A binder for this site on an LRAT domain-containing protein from Passeriformes faces a problem of mixed chemistry. Exposed hydrophobic side chains lie close to charged residues and to loops with open backbone groups, so one small protein must cover the oily surface without stranding the polar groups around it. Every structure and every change in binding described here is a computed prediction, and none has been confirmed by measurement.

The target sequence is MHIPDMKDDKGDPKPGDLIEIKRGHDAHWALYVGDGYVIHVTPVDEGVASLAAESETSLIMKVKMEHLREVAGDDSWAVNNKYDQNCTPLPLNEIIWRAERCIGKDIVYDVFDFKSDDFVRKLRYGGQVSGTG

The starting design, a minibinder of 82 residues, is MEESEEEIRRDLEKLLKRLQEAEAKRGFSEEEVEKLKKFIDWIFSSLRHKYKKKYAKLLDKLKDEFIAFAERALERLRRKKQ

Predicted starting complex, target first:
Amino acid sequence: MHIPDMKDDKGDPKPGDLIEIKRGHDAHWALYVGDGYVIHVTPVDEGVASLAAESETSLIMKVKMEHLREVAGDDSWAVNNKYDQNCTPLPLNEIIWRAERCIGKDIVYDVFDFKSDDFVRKLRYGGQVSGTG
Amino acid sequence: MEESEEEIRRDLEKLLKRLQEAEAKRGFSEEEVEKLKKFIDWIFSSLRHKYKKKYAKLLDKLKDEFIAFAERALERLRRKKQ
């Protein structure tokens, strides 16, 4: 007897997969790195209040590695590698190596140029993805 | 470590003040105001997810204040076009 997953887990993610988490009007995106863990950017208290001195419209986000269950909470999520249609993923070891090098780093975002999937797209595809939403 | 309610209020009020000062100094275009509204939605969705019901009234109130600021900025732009 097979009992399918009761949550919105639509397949088992593999390392390098992009995870789309449905939240608000825009999705929250993460990169799966294995063993239930993802890497993503998130607002933190310092990122809300601590901005780059060169712009009043920038804030700092933190790159974190967290368990997908914690990041998604009760929100539905799915693997969504939709940009594979137009871009070739980097080799898996390069995707993971680049993602791991980012853990704990700050990323400065301008509020007028923010795209929620930009960080993970750059990890999976490198410089191939530009100007697409 | 999660922020306390007062720290969240303080941090978000500082951000709002900075955005107000930027708008007063240089103005925002209509396109910039629309992008700001999208960013406001994303930030508050993320905070509501992080804190769930814990600070929901505070976060809803602050989101309304950010949106009100954006709407006033848009209204100022439309008055200048008349």
């Amino acid at each position: 007897m097979h009992i399918p997953d009761m949550k919105d887990d639509k397949g088992d993610p593999k390392p390098g997969d992009l995870i789309e988490i449905k939240r608000g009007h825009d999705a929250h995106w993460a990169l799966y790195v294995g063993d239930g863990y993802v890497i993503h950017v998130t607002p933190v208290d310092e990122g809300v209040a601590s901005l780059a001195a060169e712009s009043e419209t920038s804030l700092i986000m933190k790159v974190k590695m967290e368990h997908l269950r914690e990041v998604a909470g009760d929100d539905s999520w799915a693997v969504n590698n939709k940009y594979d249609q137009n871009c070739t993923p980097l080799p898996l070891n390069e995707i993971i190596w680049r993602a791991e090098r980012c853990i704990g780093k700050d990323i400065v975002y301008d509020v007028f140029d923010f795209k929620s999937d930009d960080f993970v797209r750059k990890l999976r595809y490198g410089g191939q993805v530009s100007g697409t939403g | 470590m999660e922020e306390s309610e007062e720290e969240i209020r303080r941090d978000l009020e500082k951000l709002l003040k900075r955005l107000q000062e930027a708008e007063a100094k240089r103005g925002f275009s209509e396109e910039e105001v629309e992008k700001l509204k999208k960013f406001i939605d994303w930030i508050f969705s993320s905070l509501r997810h992080k804190y769930k019901k814990k600070y929901a009234k505070l976060l809803d109130k602050l989101k309304d204040e950010f949106i009100a600021f954006a709407e006033r900025a848009l209204e100022r732009l439309r008055r200048k076009k008349q």

The binder meets the target with two helices and the loop between them. Helix 1 runs along the target's V48, L51, E56 and T57. Helix 2 lays F39 and W42 across a patch formed by the target's P43, L59, M61, V111 and F114, then continues toward the target's R23. Substitutions are always in the binder, and each mutant is compared with the baseline, the best design up to that point.

The first mutant is E32I+H49Y, both in helix 2. E32 rests against the target's F112, while H49 hydrogen-bonds to the target's R23, D75 and V71 backbone and touches A72. Modelling places this mutant below the baseline. I32 still meets F112, but Y49 keeps only a contact with R23, and the binder's L19 and K35 lose their target contacts. The larger ring may fit poorly, although the two substitutions cannot be judged separately.

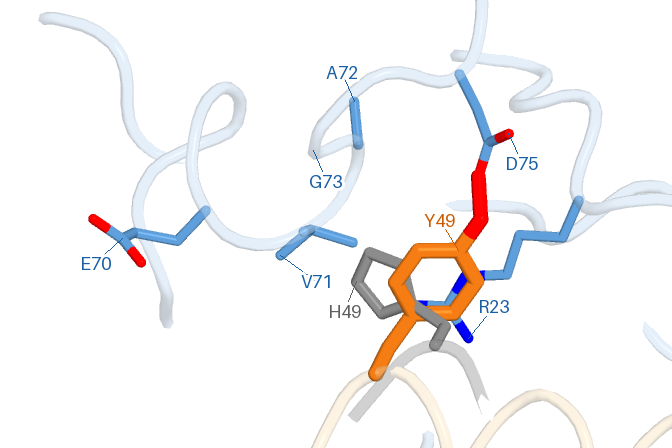
H49Y near the target's R23, V71, A72 and D75, with the old side chain in gray, the new one in orange and target residues in blue. In every panel, a dashed line is a polar contact in that particular model; some don't hold up in repeat predictions, and the text doesn't count them.

Y51H replaces a helix 2 tyrosine that has no lasting contact with the target. Predicted binding is unchanged. The histidine only grazes the target's G47, so the position probably lies too far out for this exchange to matter.

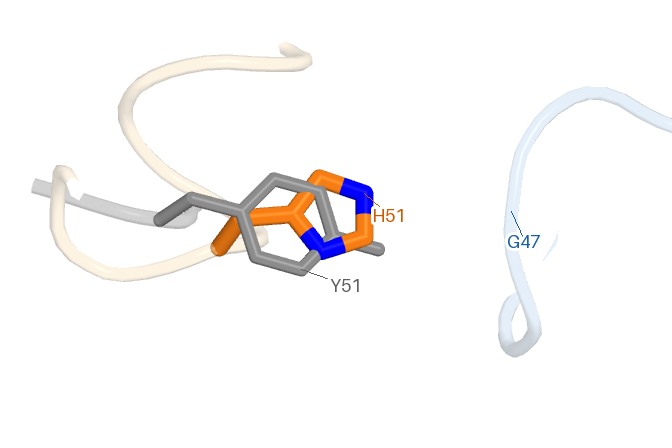
Y51H beside the target's G47.

H49K alters the histidine alone, with its hydrogen bonds to the target's R23, D75 and V71 backbone. The calculations show no net effect on binding. Lysine lies against R23, forms a salt bridge with D75 and hydrogen-bonds to the target's A72 backbone, apparently trading one polar arrangement for another of similar worth.

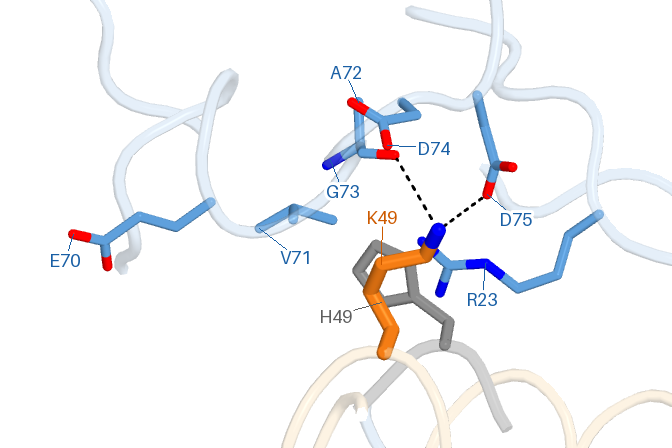
H49K among the target's R23, A72 and D75.

In helix 1, R18K shortens a side chain that leans on the target's L51 and E56. The calculations find it neutral toward complex formation. K18 gives up L51, stays against E56 and adds a hydrogen bond to the target's S55 backbone, changes that may roughly cancel.

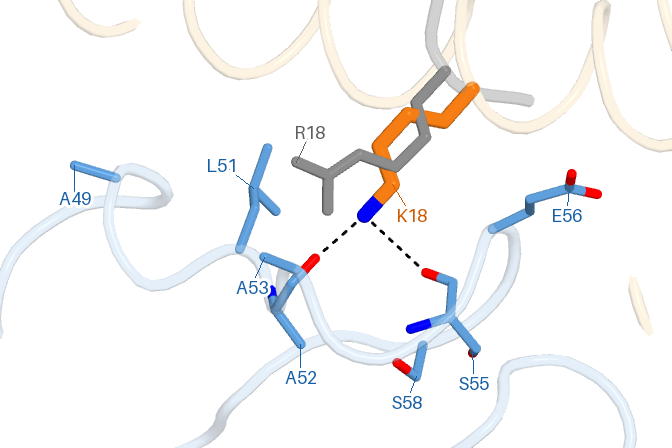
R18K near the target's L51, S55 and E56.

E21R+K50M changes one residue in each helix, neither of which is in regular contact with the target. Predicted binding comes out stronger, and this mutant becomes the baseline. R21 forms a salt bridge with the target's E56, and the binder's A22 gains a backbone hydrogen bond to the same residue. M50 brushes the target's P43, V44, D45 and K64. Replacing a negative charge with a positive one beside E56 is chemically favorable, as is bringing a nonpolar chain near proline and valine, but either could account for the gain.

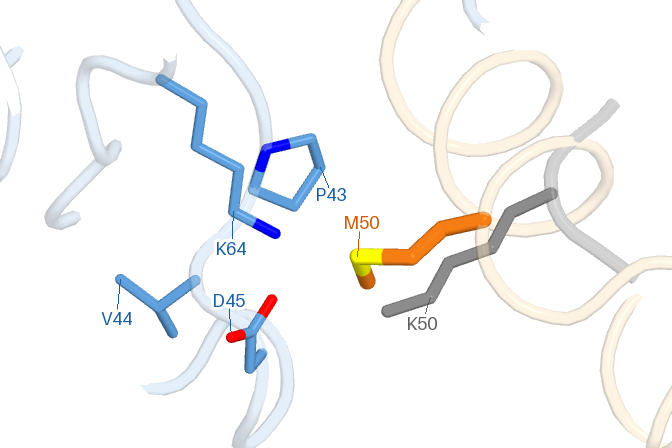
K50M near the target's P43, V44, D45 and K64.

D41K reverses the charge of a helix 2 residue that touches the target's H25 and hydrogen-bonds to the backbone of H25 and D26. Modelling puts it level with the baseline. K41 loses these bonds and scarcely reaches D26, while the binder's K52 gains a salt bridge to the target's E70. The aspartate's bonds may be worth little, or their loss may be offset.

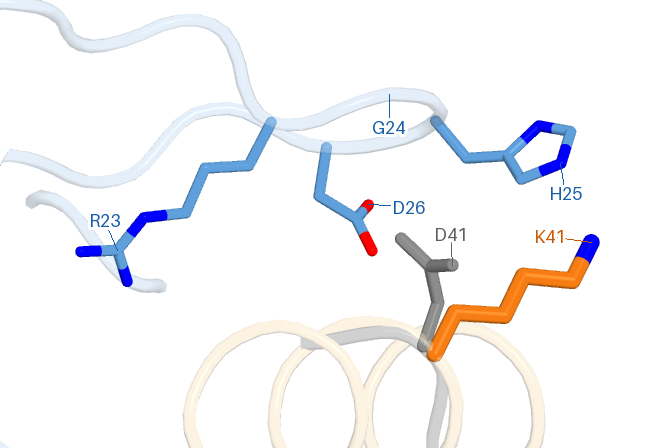
D41K beside the target's H25 and D26.

H49V puts a small branched side chain in place of the histidine, which in this baseline touches the target's R23 and V71 and hydrogen-bonds to the backbone of E70 and V71. Predicted binding is improved, and the substitution is carried forward. V49 retains only the R23 contact, so the new contacts alone do not explain the gain. Perhaps a compact nonpolar group sits against the arginine's hydrocarbon stem without the cost of taking polar atoms out of water. That would fit lysine offering no advantage and the bulky tyrosine appearing in a poorer mutant.

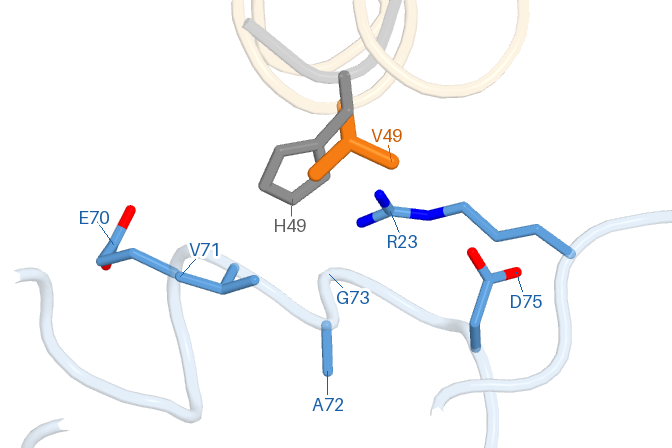
H49V near the target's R23, E70 and V71.

E3L+E32Q removes two negative charges, one near the binder's N-terminus with no persistent target contact and one against the target's F112. No net effect on binding is predicted. L3 skims the target's loop from D45 to V48, and Q32 keeps the F112 contact. Neither charge appears essential.

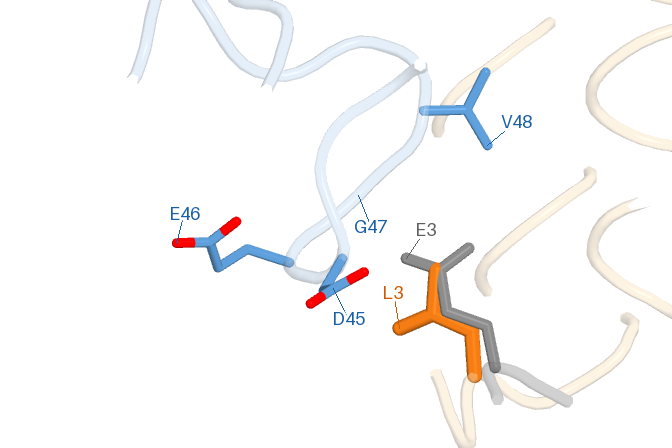
E3L beside the target's D45, E46, G47 and V48.

K25E reverses a helix 1 charge that forms a salt bridge with the target's E56. The calculations find the reversal neutral toward complex formation. E25 stays clear of the target and the binder's A22 loses its hydrogen bond, but R18 now pairs with E56. With several basic residues nearby, one can plausibly stand in for another.

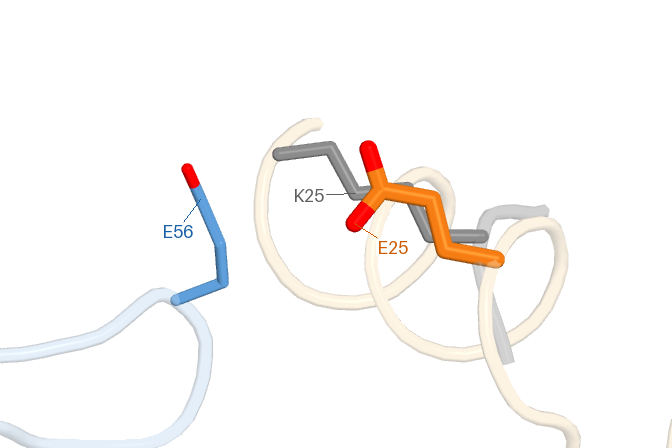
K25E near the target's E56.

A22K lengthens a small helix 1 residue whose backbone hydrogen-bonds to the target's E56. Binding is predicted to be weaker than for the baseline. K22 lies against the target's T57, and neither the hydrogen bond nor a salt bridge to E56 appears at this position. Alanine probably allows a close approach that a long side chain obstructs.

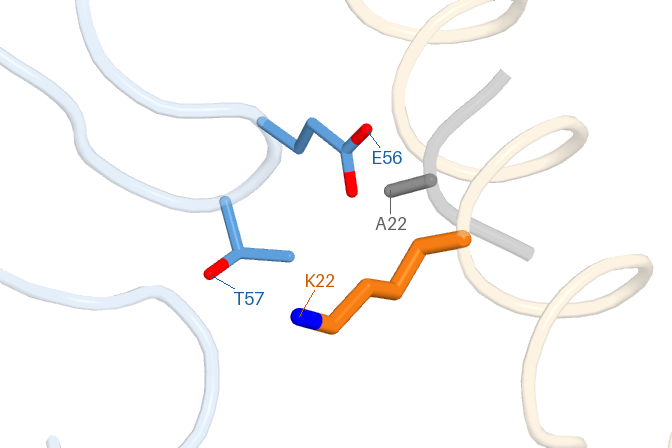
A22K beside the target's E56 and T57.

L36R replaces a helix 2 leucine that sits against the target's F112. Modelling places it far below the baseline. R36 contacts the target's V111 instead, while in helix 1 the binder's L19 loses the target's T57 and A22 loses its bond to E56. A charged group is costly to bury among hydrophobic residues, and the distant losses suggest that it also disturbs how the helices sit.

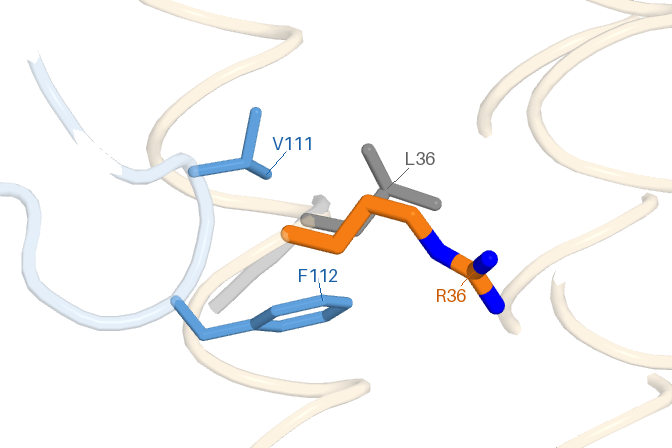
L36R beside the target's V111 and F112.

S46N enlarges a helix 2 serine that touches the target's P43. Predicted binding is unchanged. N46 keeps P43 and reaches the target's R23 with a hydrogen bond. A new bond between polar groups often just replaces their bonds to water, which may be the case here.

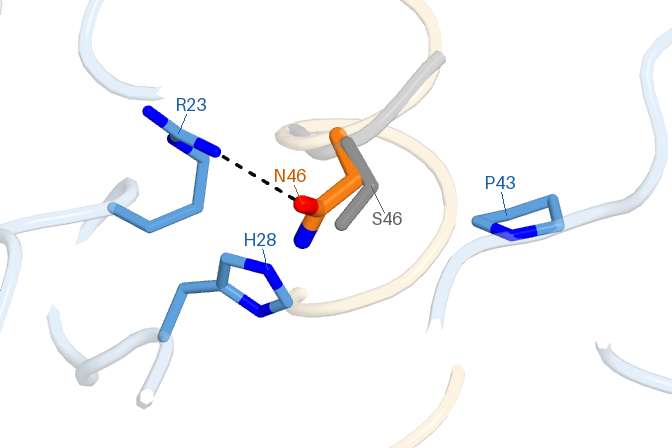
S46N among the target's R23, H28 and P43.

S45H alters the neighboring serine, which rests on the target's R23. The calculations again show no net effect. H45 keeps that contact and adds hydrogen bonds to the target's D75 and G24 backbone. There is room for the ring, but its bonds presumably do no more than repay the loss of water.

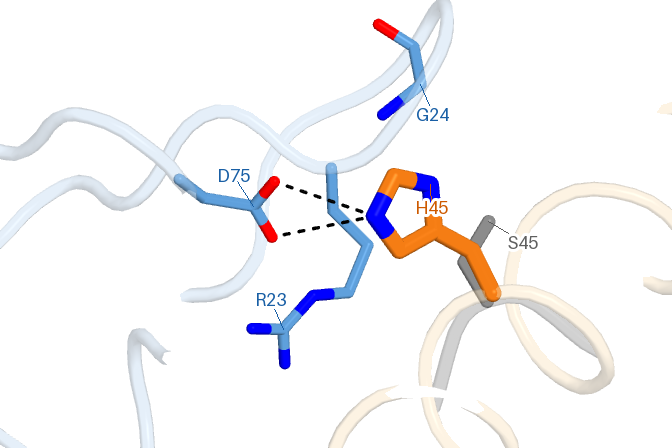
S45H near the target's R23, G24 and D75.

L12I+D41E makes two conservative substitutions, at a helix 1 leucine against the target's V48 and at the aspartate against the target's H25. The pair is computed to be neutral toward complex formation. Both contacts persist, and elsewhere the binder's L15 gains the target's L59 while R18 loses its bond to the target's S55. Little changes chemically, and position 41 again appears tolerant.

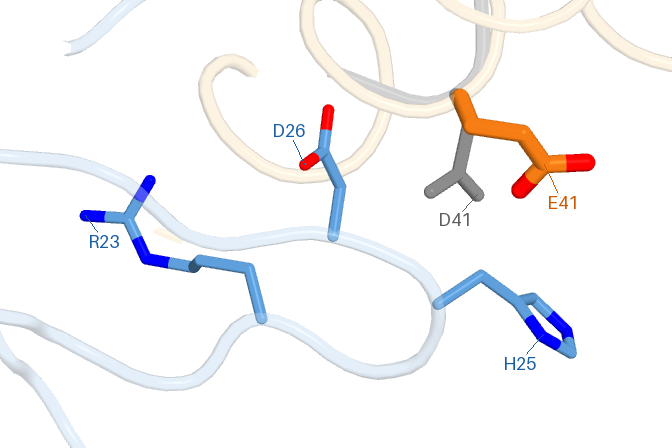
D41E near the target's R23, H25 and D26.

K52S, in the loop after helix 2, replaces a lysine that forms a salt bridge with the target's E70. Predicted binding comes out about equal to the baseline. The serine makes no lasting target contact, though the binder's D11, R18 and M50 each gain one. An ion pair at the rim, probably well exposed to water, seems dispensable.

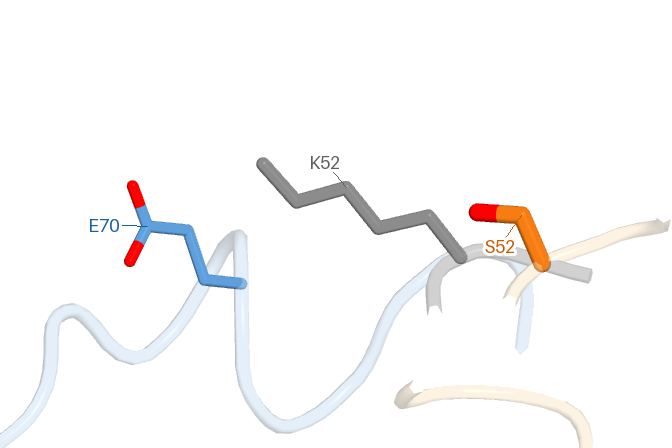
K52S near the target's E70.

F28A removes an aromatic ring, in the loop between the first two helices, that spans the target's T57 and F112. Modelling places it below the baseline. A28 reaches only F112, and helix 1 loses the binder's L19 contact with T57, the R18 bond to the target's S55 and the R21 salt bridge to the target's E56. The ring likely both fills the gap between two target loops and steadies helix 1.

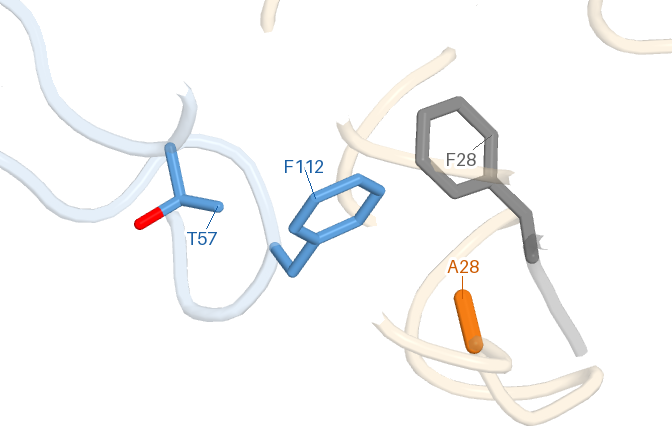
F28A beside the target's T57 and F112.

R18A truncates the arginine, which now touches the target's E56 and hydrogen-bonds to the S55 backbone. Predicted binding is unchanged. A18 still meets E56 but lacks the bond. Since lysine also makes no difference here, the position seems to demand neither length nor charge.

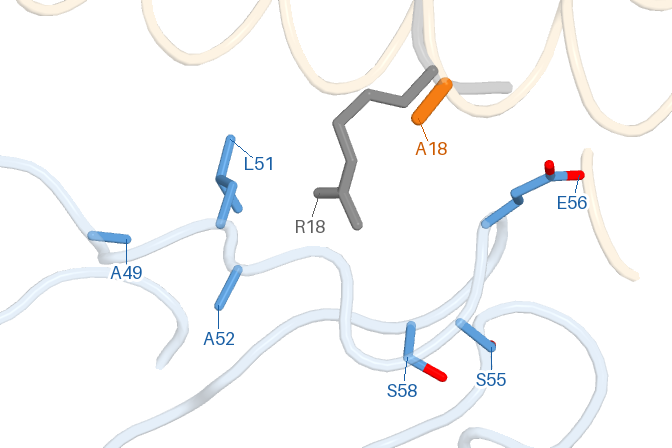
R18A near the target's S55 and E56.

I43Y enlarges a helix 2 residue that lies against the target's P43 and V48. The calculations predict enhanced binding, and this mutant becomes the baseline. Y43 keeps P43, extends to the target's L59 and M61, and hydrogen-bonds to the V48 backbone. The binder's L36 also gains the target's V111. Tyrosine probably suits this spot because its ring covers more of the hydrophobic patch while its hydroxyl can find a backbone partner.

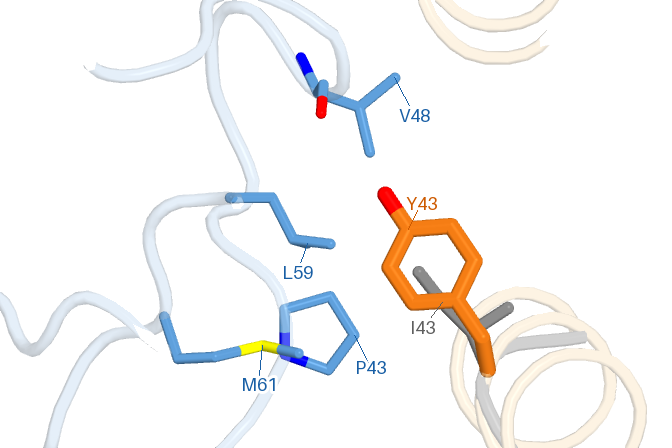
I43Y among the target's P43, V48, L59 and M61.

S46N is now tested on the baseline that carries Y43, where the serine still touches the target's P43. The substitution is computed to be neutral toward complex formation. N46 hydrogen-bonds to the target's R23 and touches H28 and P43, and the binder's W42 gains the target's S116. As before, additional polar contact here seems to bring no net return, and the serine stays.

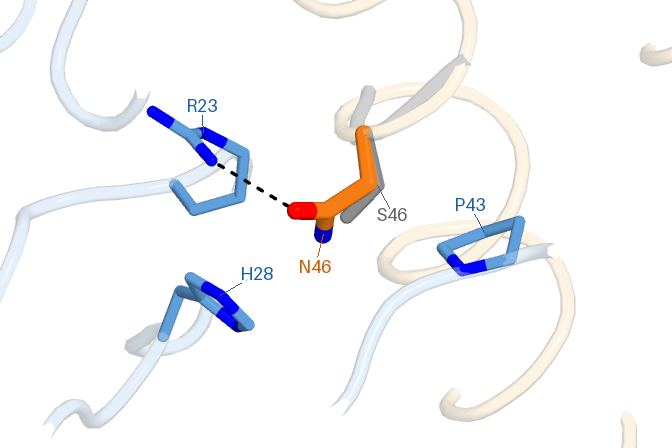
S46N on the Y43 baseline, with the target's R23, H28 and P43.

The best design overall carries E21R+I43Y+H49V+K50M. It is predicted to bind far better than the starting design, and its interface is modelled with confidence.

Its sequence is MEESEEEIRRDLEKLLKRLQRAEAKRGFSEEEVEKLKKFIDWYFSSLRVMYKKKYAKLLDKLKDEFIAFAERALERLRRKKQ

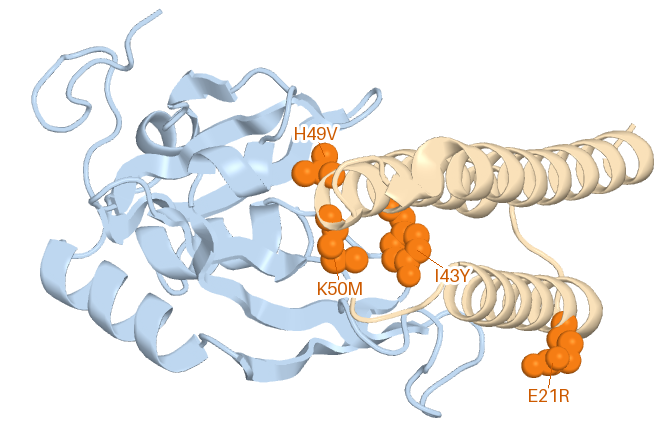
The final complex, with the target in pale blue, the binder in pale orange and the side chains that differ from the start as orange spheres.

For this target, the predictions favor a binder built around hydrophobic and aromatic contact. The binder's F39, W42 and Y43 cover the target's P43, L59, M61 and F114, although F39 and W42 are untested and their importance is inferred from the structure. Position 43 does better with a ring that can also hydrogen-bond. Beside the target's F112, position 36 favors a hydrophobic side chain and position 28 a large aromatic one. Position 49 does best with a compact nonpolar residue against the target's R23, and position 22 with a small one that lets helix 1 approach the target's E56. Arginine at 21 and methionine at 50 are favored as a pair.

The polar rim is more permissive. Binder positions 18, 25, 41, 45, 46 and 52 accept substitution with little predicted effect, even when hydrogen bonds or salt bridges come and go. The changes to avoid, according to the predictions, are a long side chain at 22, loss of the ring at 28 and, above all, a charged residue such as arginine at 36.